The target was an ABC transporter ATPase from Bacteroidota.

Target sequence: MYTNFNDLDKSSRLWVYQADRPFTEEEKQFVLQNGKVFVENWTAHNKALNSSIDVKYNQFIVLSVDETKAPATGCSIDKSVHFIKALENELKINLLDKSKIAFLKNGEVVLEKLSSIKSKVESGEISESLMTFNNMVTTKDEFDKNWLIPASESWMARFFKLEA

Starting binder: SPEEEERRNIRLEFLELRFAVKYSFGPKREIERRILATIKRIERAGMRKLLKKMRKVLKRIRRKIAAQ

All structures and binding effects described here were computed, and none was measured in an experiment.

The first mutant, F19S, was predicted to bind more weakly than the starting binder, which remained the parent. Phe19, on the binder's first helix, had nestled among the target's Phe30, Asn34, Phe83, Ala86, Leu87 and Glu90. The mutant could not be placed reliably on the target, probably because a small, polar serine left this largely hydrophobic patch unfilled.

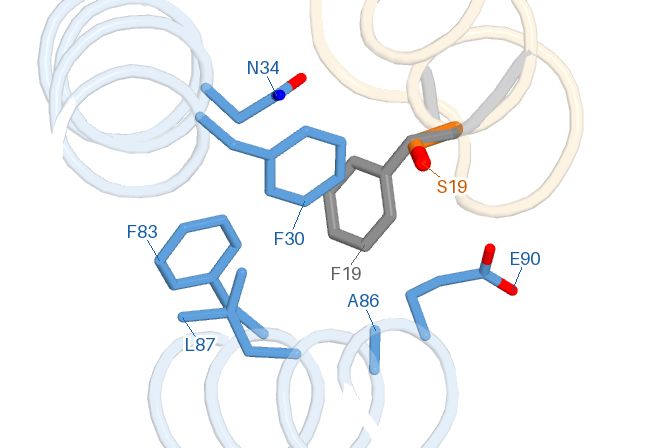
F19S overlaid on the parent's pose, with the old side chain gray, the new one orange and target residues, including Phe30, Phe83 and Leu87, blue. The close-ups each come from a single predicted structure, whose polar contacts are dashed; the description keeps to bonds found in a majority of the models.

The double swap L12K and G26S ranked lower than the parent. Leu12 on the first helix had rested against target Glu26, while Gly26 in the binder's loop only grazed target Val37 and Asn41. Lysine might seem a natural partner for glutamate, but no dependable bound structure emerged, and the old contacts did not reveal which swap was responsible.

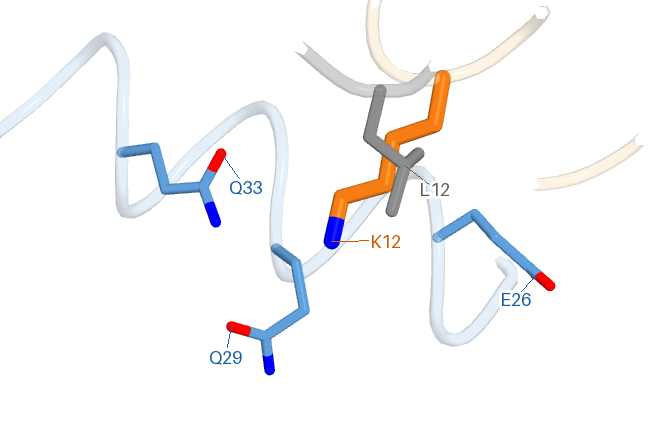
L12K beside target Glu26, Gln29 and Gln33.

With A20L, computed binding went up sharply, and this mutant became the parent. Ala20 on the first helix had scarcely reached target Asn34, whereas leucine extended far enough to pack against target Val37. The gain likely came from burying more nonpolar surface right next to binder Phe19. A small residue facing an exposed hydrophobic side chain often offers this kind of room to grow.

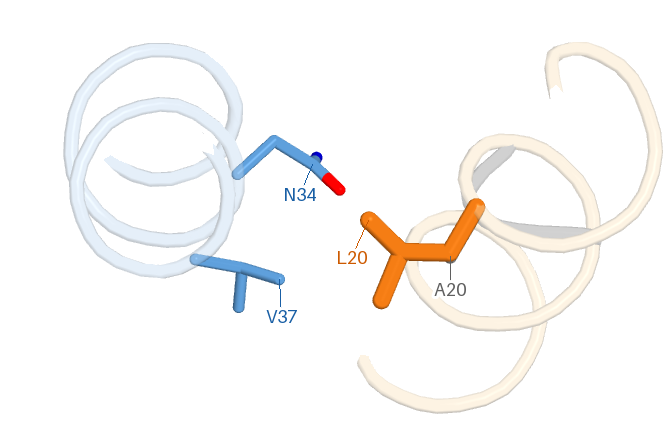
A20L with target Asn34 and Val37.

Combining L15F, F19W and Y23W made predicted binding much weaker. Along the parent's first helix, Leu15 had leaned on target Phe30, Phe19 had filled the hydrophobic patch, and Tyr23 had lain against target Ala86 and Glu90, hydrogen bonding to the latter. The mutant's placement was uncertain. Enlarging three neighbors at once may have crowded a surface that already fitted closely.

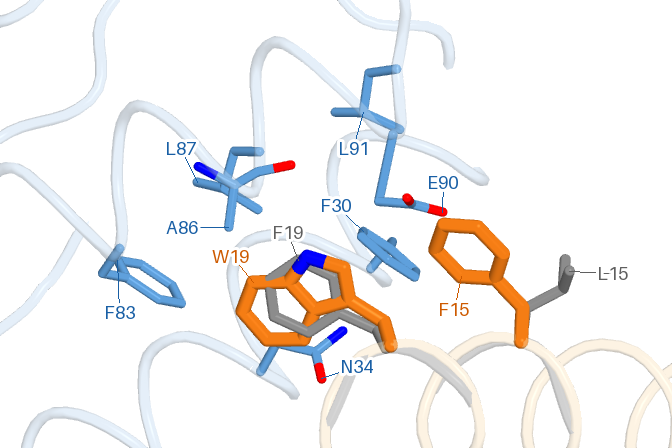
F19W and L15F overlaid on the parent's pose, near target Phe30, Phe83 and Leu87.

The mutant carrying F19A, K22Y and G26F was far inferior by the score and had no well-defined binding mode. It removed the Phe19 ring, replaced the first-helix lysine that had formed a salt bridge with target Glu90, and put bulk at a loop glycine. Losing the ring was a plausible cause given F19S, although the other swaps could have added to the damage.

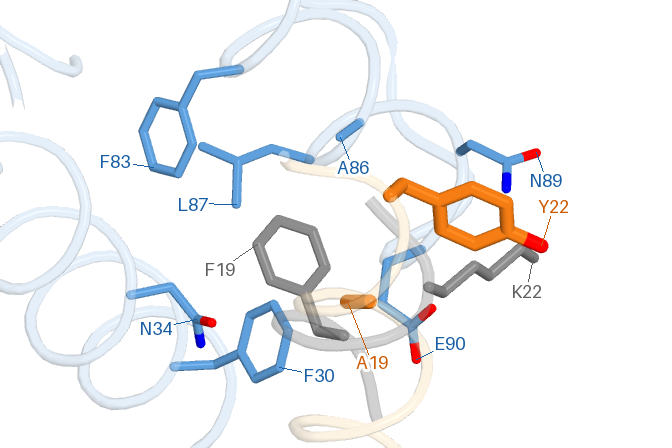
F19A and K22Y with target Phe30, Phe83 and Glu90.

Together, L20M, P27A and R34Y ranked far below the parent. Leu20 had covered target Val37, Pro27 in the loop had sat against target Asn41, and Arg34 on the second helix had just brushed Val37. Methionine is more flexible than leucine and alanine loosens a backbone that proline restrains, so a less settled interface was possible, but there was no trustworthy model to confirm it.

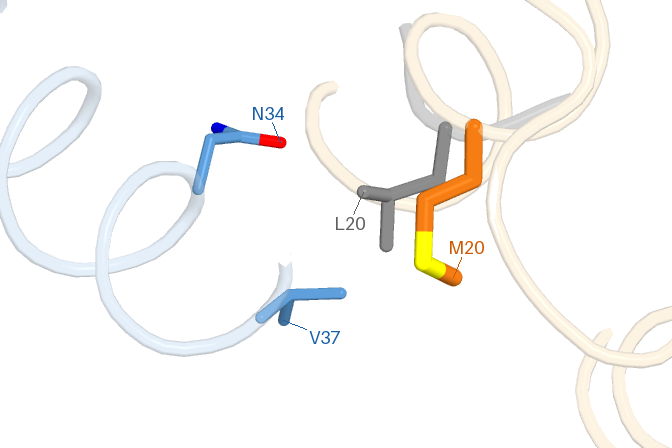
L20M next to target Asn34 and Val37.

The single swap F25D was predicted to bind much more weakly. From the binder's loop, Phe25 had tucked in among the target's Phe38, His82, Phe83 and Ala86. Aspartate offers little nonpolar surface, and its charge is costly to take out of water, which may explain why the mutant found no convincing fit.

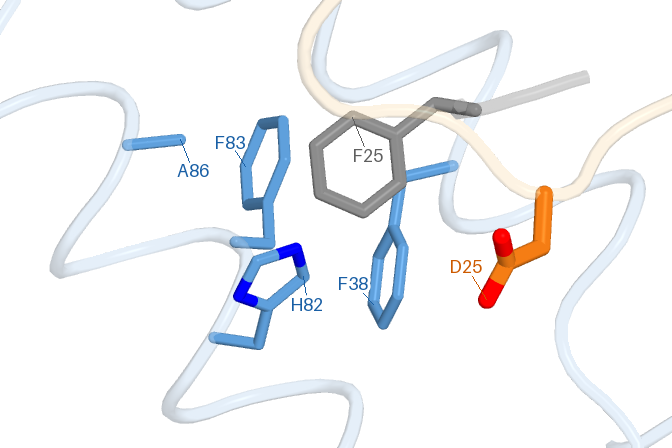
F25D overlaid on the parent's pose, among target Phe38, His82, Phe83 and Ala86.

At the same position, F25Q also sent computed binding steeply down and left the complex ill defined. Glutamine is neutral and longer than aspartate, yet it could not stand in for the ring against those mostly aromatic target residues. Read together, the two mutants suggested that the main cost was losing phenylalanine's packing, whether or not a charge was introduced.

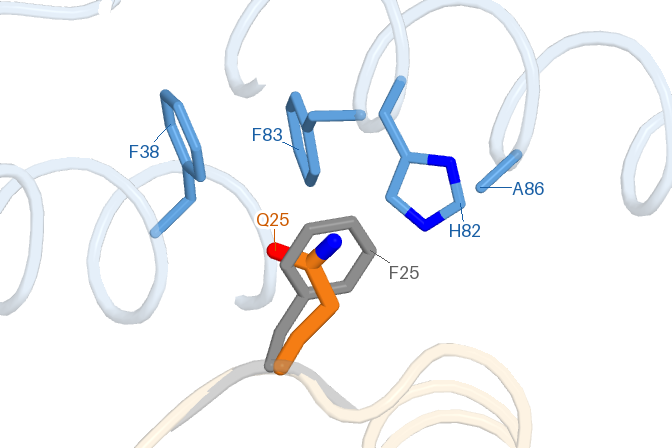
F25Q overlaid on the parent's pose, among target Phe38, His82, Phe83 and Ala86.

Predicted binding was far weaker with L15Q. On the first helix, leucine had packed against target Phe30, while glutamine made only glancing contact with it. The two side chains are of broadly similar size, so the result pointed to a preference for a nonpolar surface beside that ring.

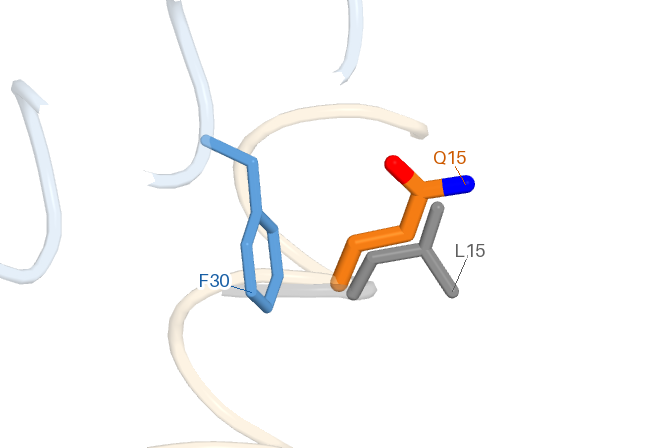
L15Q beside target Phe30.

R34A left computed binding essentially unchanged, and the parent was retained. Arg34 on the second helix had only skimmed target Val37, and alanine made no lasting contact at all. This arginine apparently contributed little to the interface.

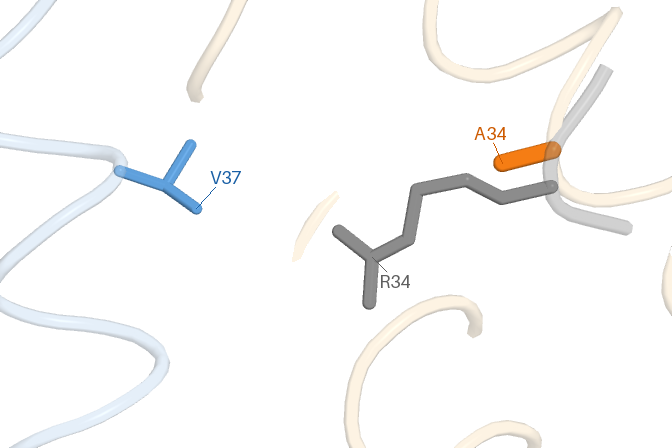
R34A near target Val37.

The pair L12R and P27E ranked higher and was carried forward as the new parent. Arg12 had no persistent target contact where leucine had packed against Glu26, and Glu27 touched target Asn41 more lightly than proline had. Elsewhere, binder Arg18 took over the salt bridge to target Glu90 from Lys22, and Tyr23 lost both its hydrogen bond and its packing with that glutamate. These contacts did not readily explain the gain, and neither swap could be credited alone.

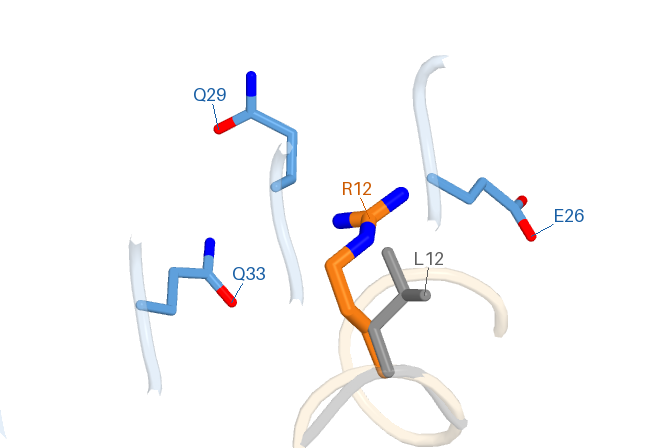
L12R with target Glu26, Gln29 and Gln33.

Against this parent, L15I with L20F was predicted to bind far more weakly. Leu15 by then lay only lightly against target Phe30, while Leu20 fitted against target Asn34 and Val37. Both swaps kept these first-helix positions hydrophobic, yet the mutant could not be positioned with any certainty. Shape may have been the problem, since isoleucine branches close to the backbone and phenylalanine brings a broad, rigid ring.

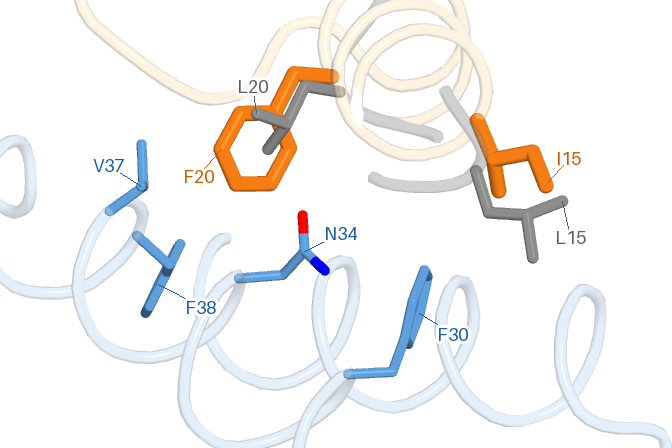
L20F and L15I with target Phe30, Asn34, Val37 and Phe38.

Computed binding fell a long way with Y23L and R34D, and no reliable complex was obtained. Tyr23 on the first helix had still covered target Ala86, whereas Arg34 remained at the fringe of target Val37. The earlier tolerance of R34A made the lost tyrosine the likelier cause, but reversing a charge is a harsher change than removing one, so R34D could not be cleared.

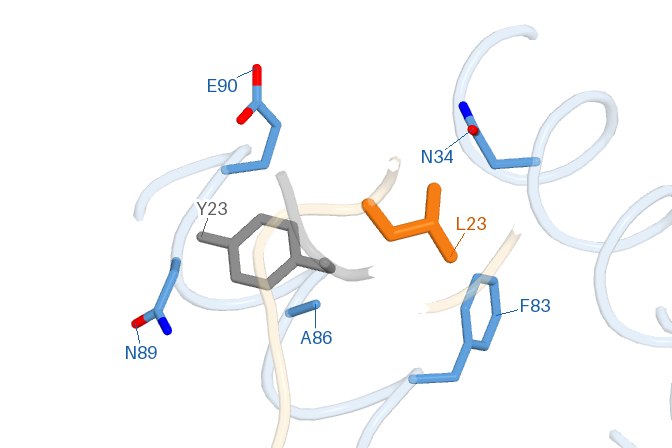
Y23L near target Phe83, Ala86, Asn89 and Glu90.

A mutant with L20K, F25G and E27P was greatly inferior by the score, with no clear bound arrangement. It put a charge where Leu20 had met target Asn34 and Val37, removed the Phe25 ring from the patch around target Phe38, and returned proline to the spot facing target Asn41. The earlier single swaps at binder positions 20 and 25 suggested that lost hydrophobic packing was to blame.

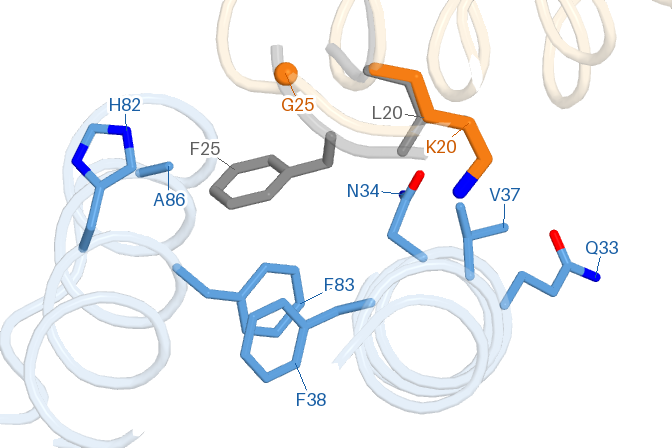
F25G and L20K overlaid on the parent's pose, near target Val37, Phe38, His82 and Phe83.

The combination of E16S, E27P and I39M was predicted to bind much more tightly and became the parent. On the first helix, Glu16 had lain against target Gln33 and Asn34. The shorter Ser16 hydrogen bonded to Asn34, and binder Glu13 gained a hydrogen bond to Gln33. Pro27 restored close packing with target Asn41, while position 39 on the second helix had no sustained target contact as either isoleucine or methionine. Better polar pairing and a firmer loop may both have helped, but their shares could not be separated.

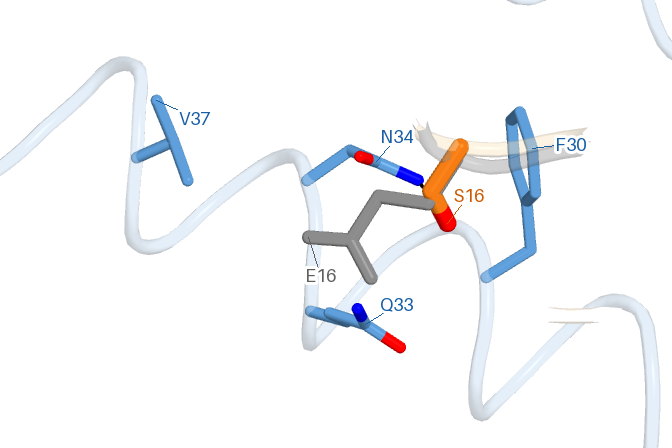
E16S with target Phe30, Gln33, Asn34 and Val37.

Introducing L15W and S16W made predicted binding far weaker, so the parent stood. Leu15 had been in slight contact with target Phe30, and Ser16 had supplied the hydrogen bond to target Asn34. The mutant's position on the target was unresolved, though two large rings side by side could well have held the first helix away, besides costing the serine's bond.

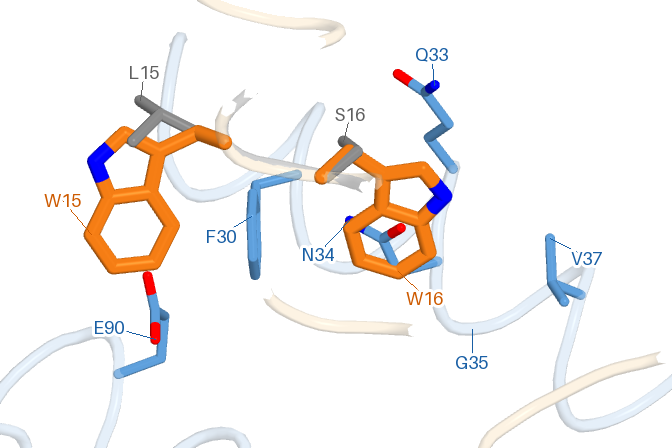
S16W and L15W overlaid on the parent's pose, near target Phe30, Gln33 and Asn34.

The best design overall was therefore the parent produced by E16S, E27P and I39M. It ranked far higher than the starting binder and had a confidently modelled interface. Because position 27 had returned to proline, its net swaps were L12R, E16S, A20L and I39M.

Final binder: SPEEEERRNIRREFLSLRFLVKYSFGPKREIERRILATMKRIERAGMRKLLKKMRKVLKRIRRKIAAQ

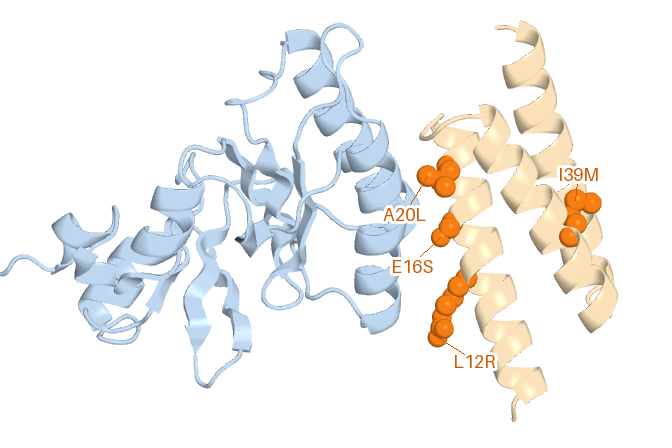
The whole final complex, with the target pale blue, the binder pale orange and the side chains that differ from the start shown as orange spheres.

For this target, the predictions favored a binder built around two phenylalanines: Phe19 against the target's Phe30, Phe83 and Leu87, and Phe25 against its Phe38, His82 and Phe83. Single swaps also supported leucine at binder position 20, reaching target Val37, and leucine over glutamine at position 15, although that contact with target Phe30 faded in later parents. Binder Tyr23, which in the final model packed against target Ala86 and made a backbone hydrogen bond with target His82, appeared worth keeping, as did Pro27 against target Asn41. Both were varied only alongside other swaps.

Around that core, the best-ranked model paired binder Ser16 with target Asn34 and binder Glu13 with target Gln33, while binder Arg12 and Arg18 formed salt bridges to target Glu26 and Glu90, respectively. None of these polar pairings was tested in isolation, and binder Arg34 seemed dispensable. The predictions disfavored small or polar replacements for either phenylalanine and, on the less direct evidence of combined swaps, added aromatic bulk at positions 15, 16, 19 and 20.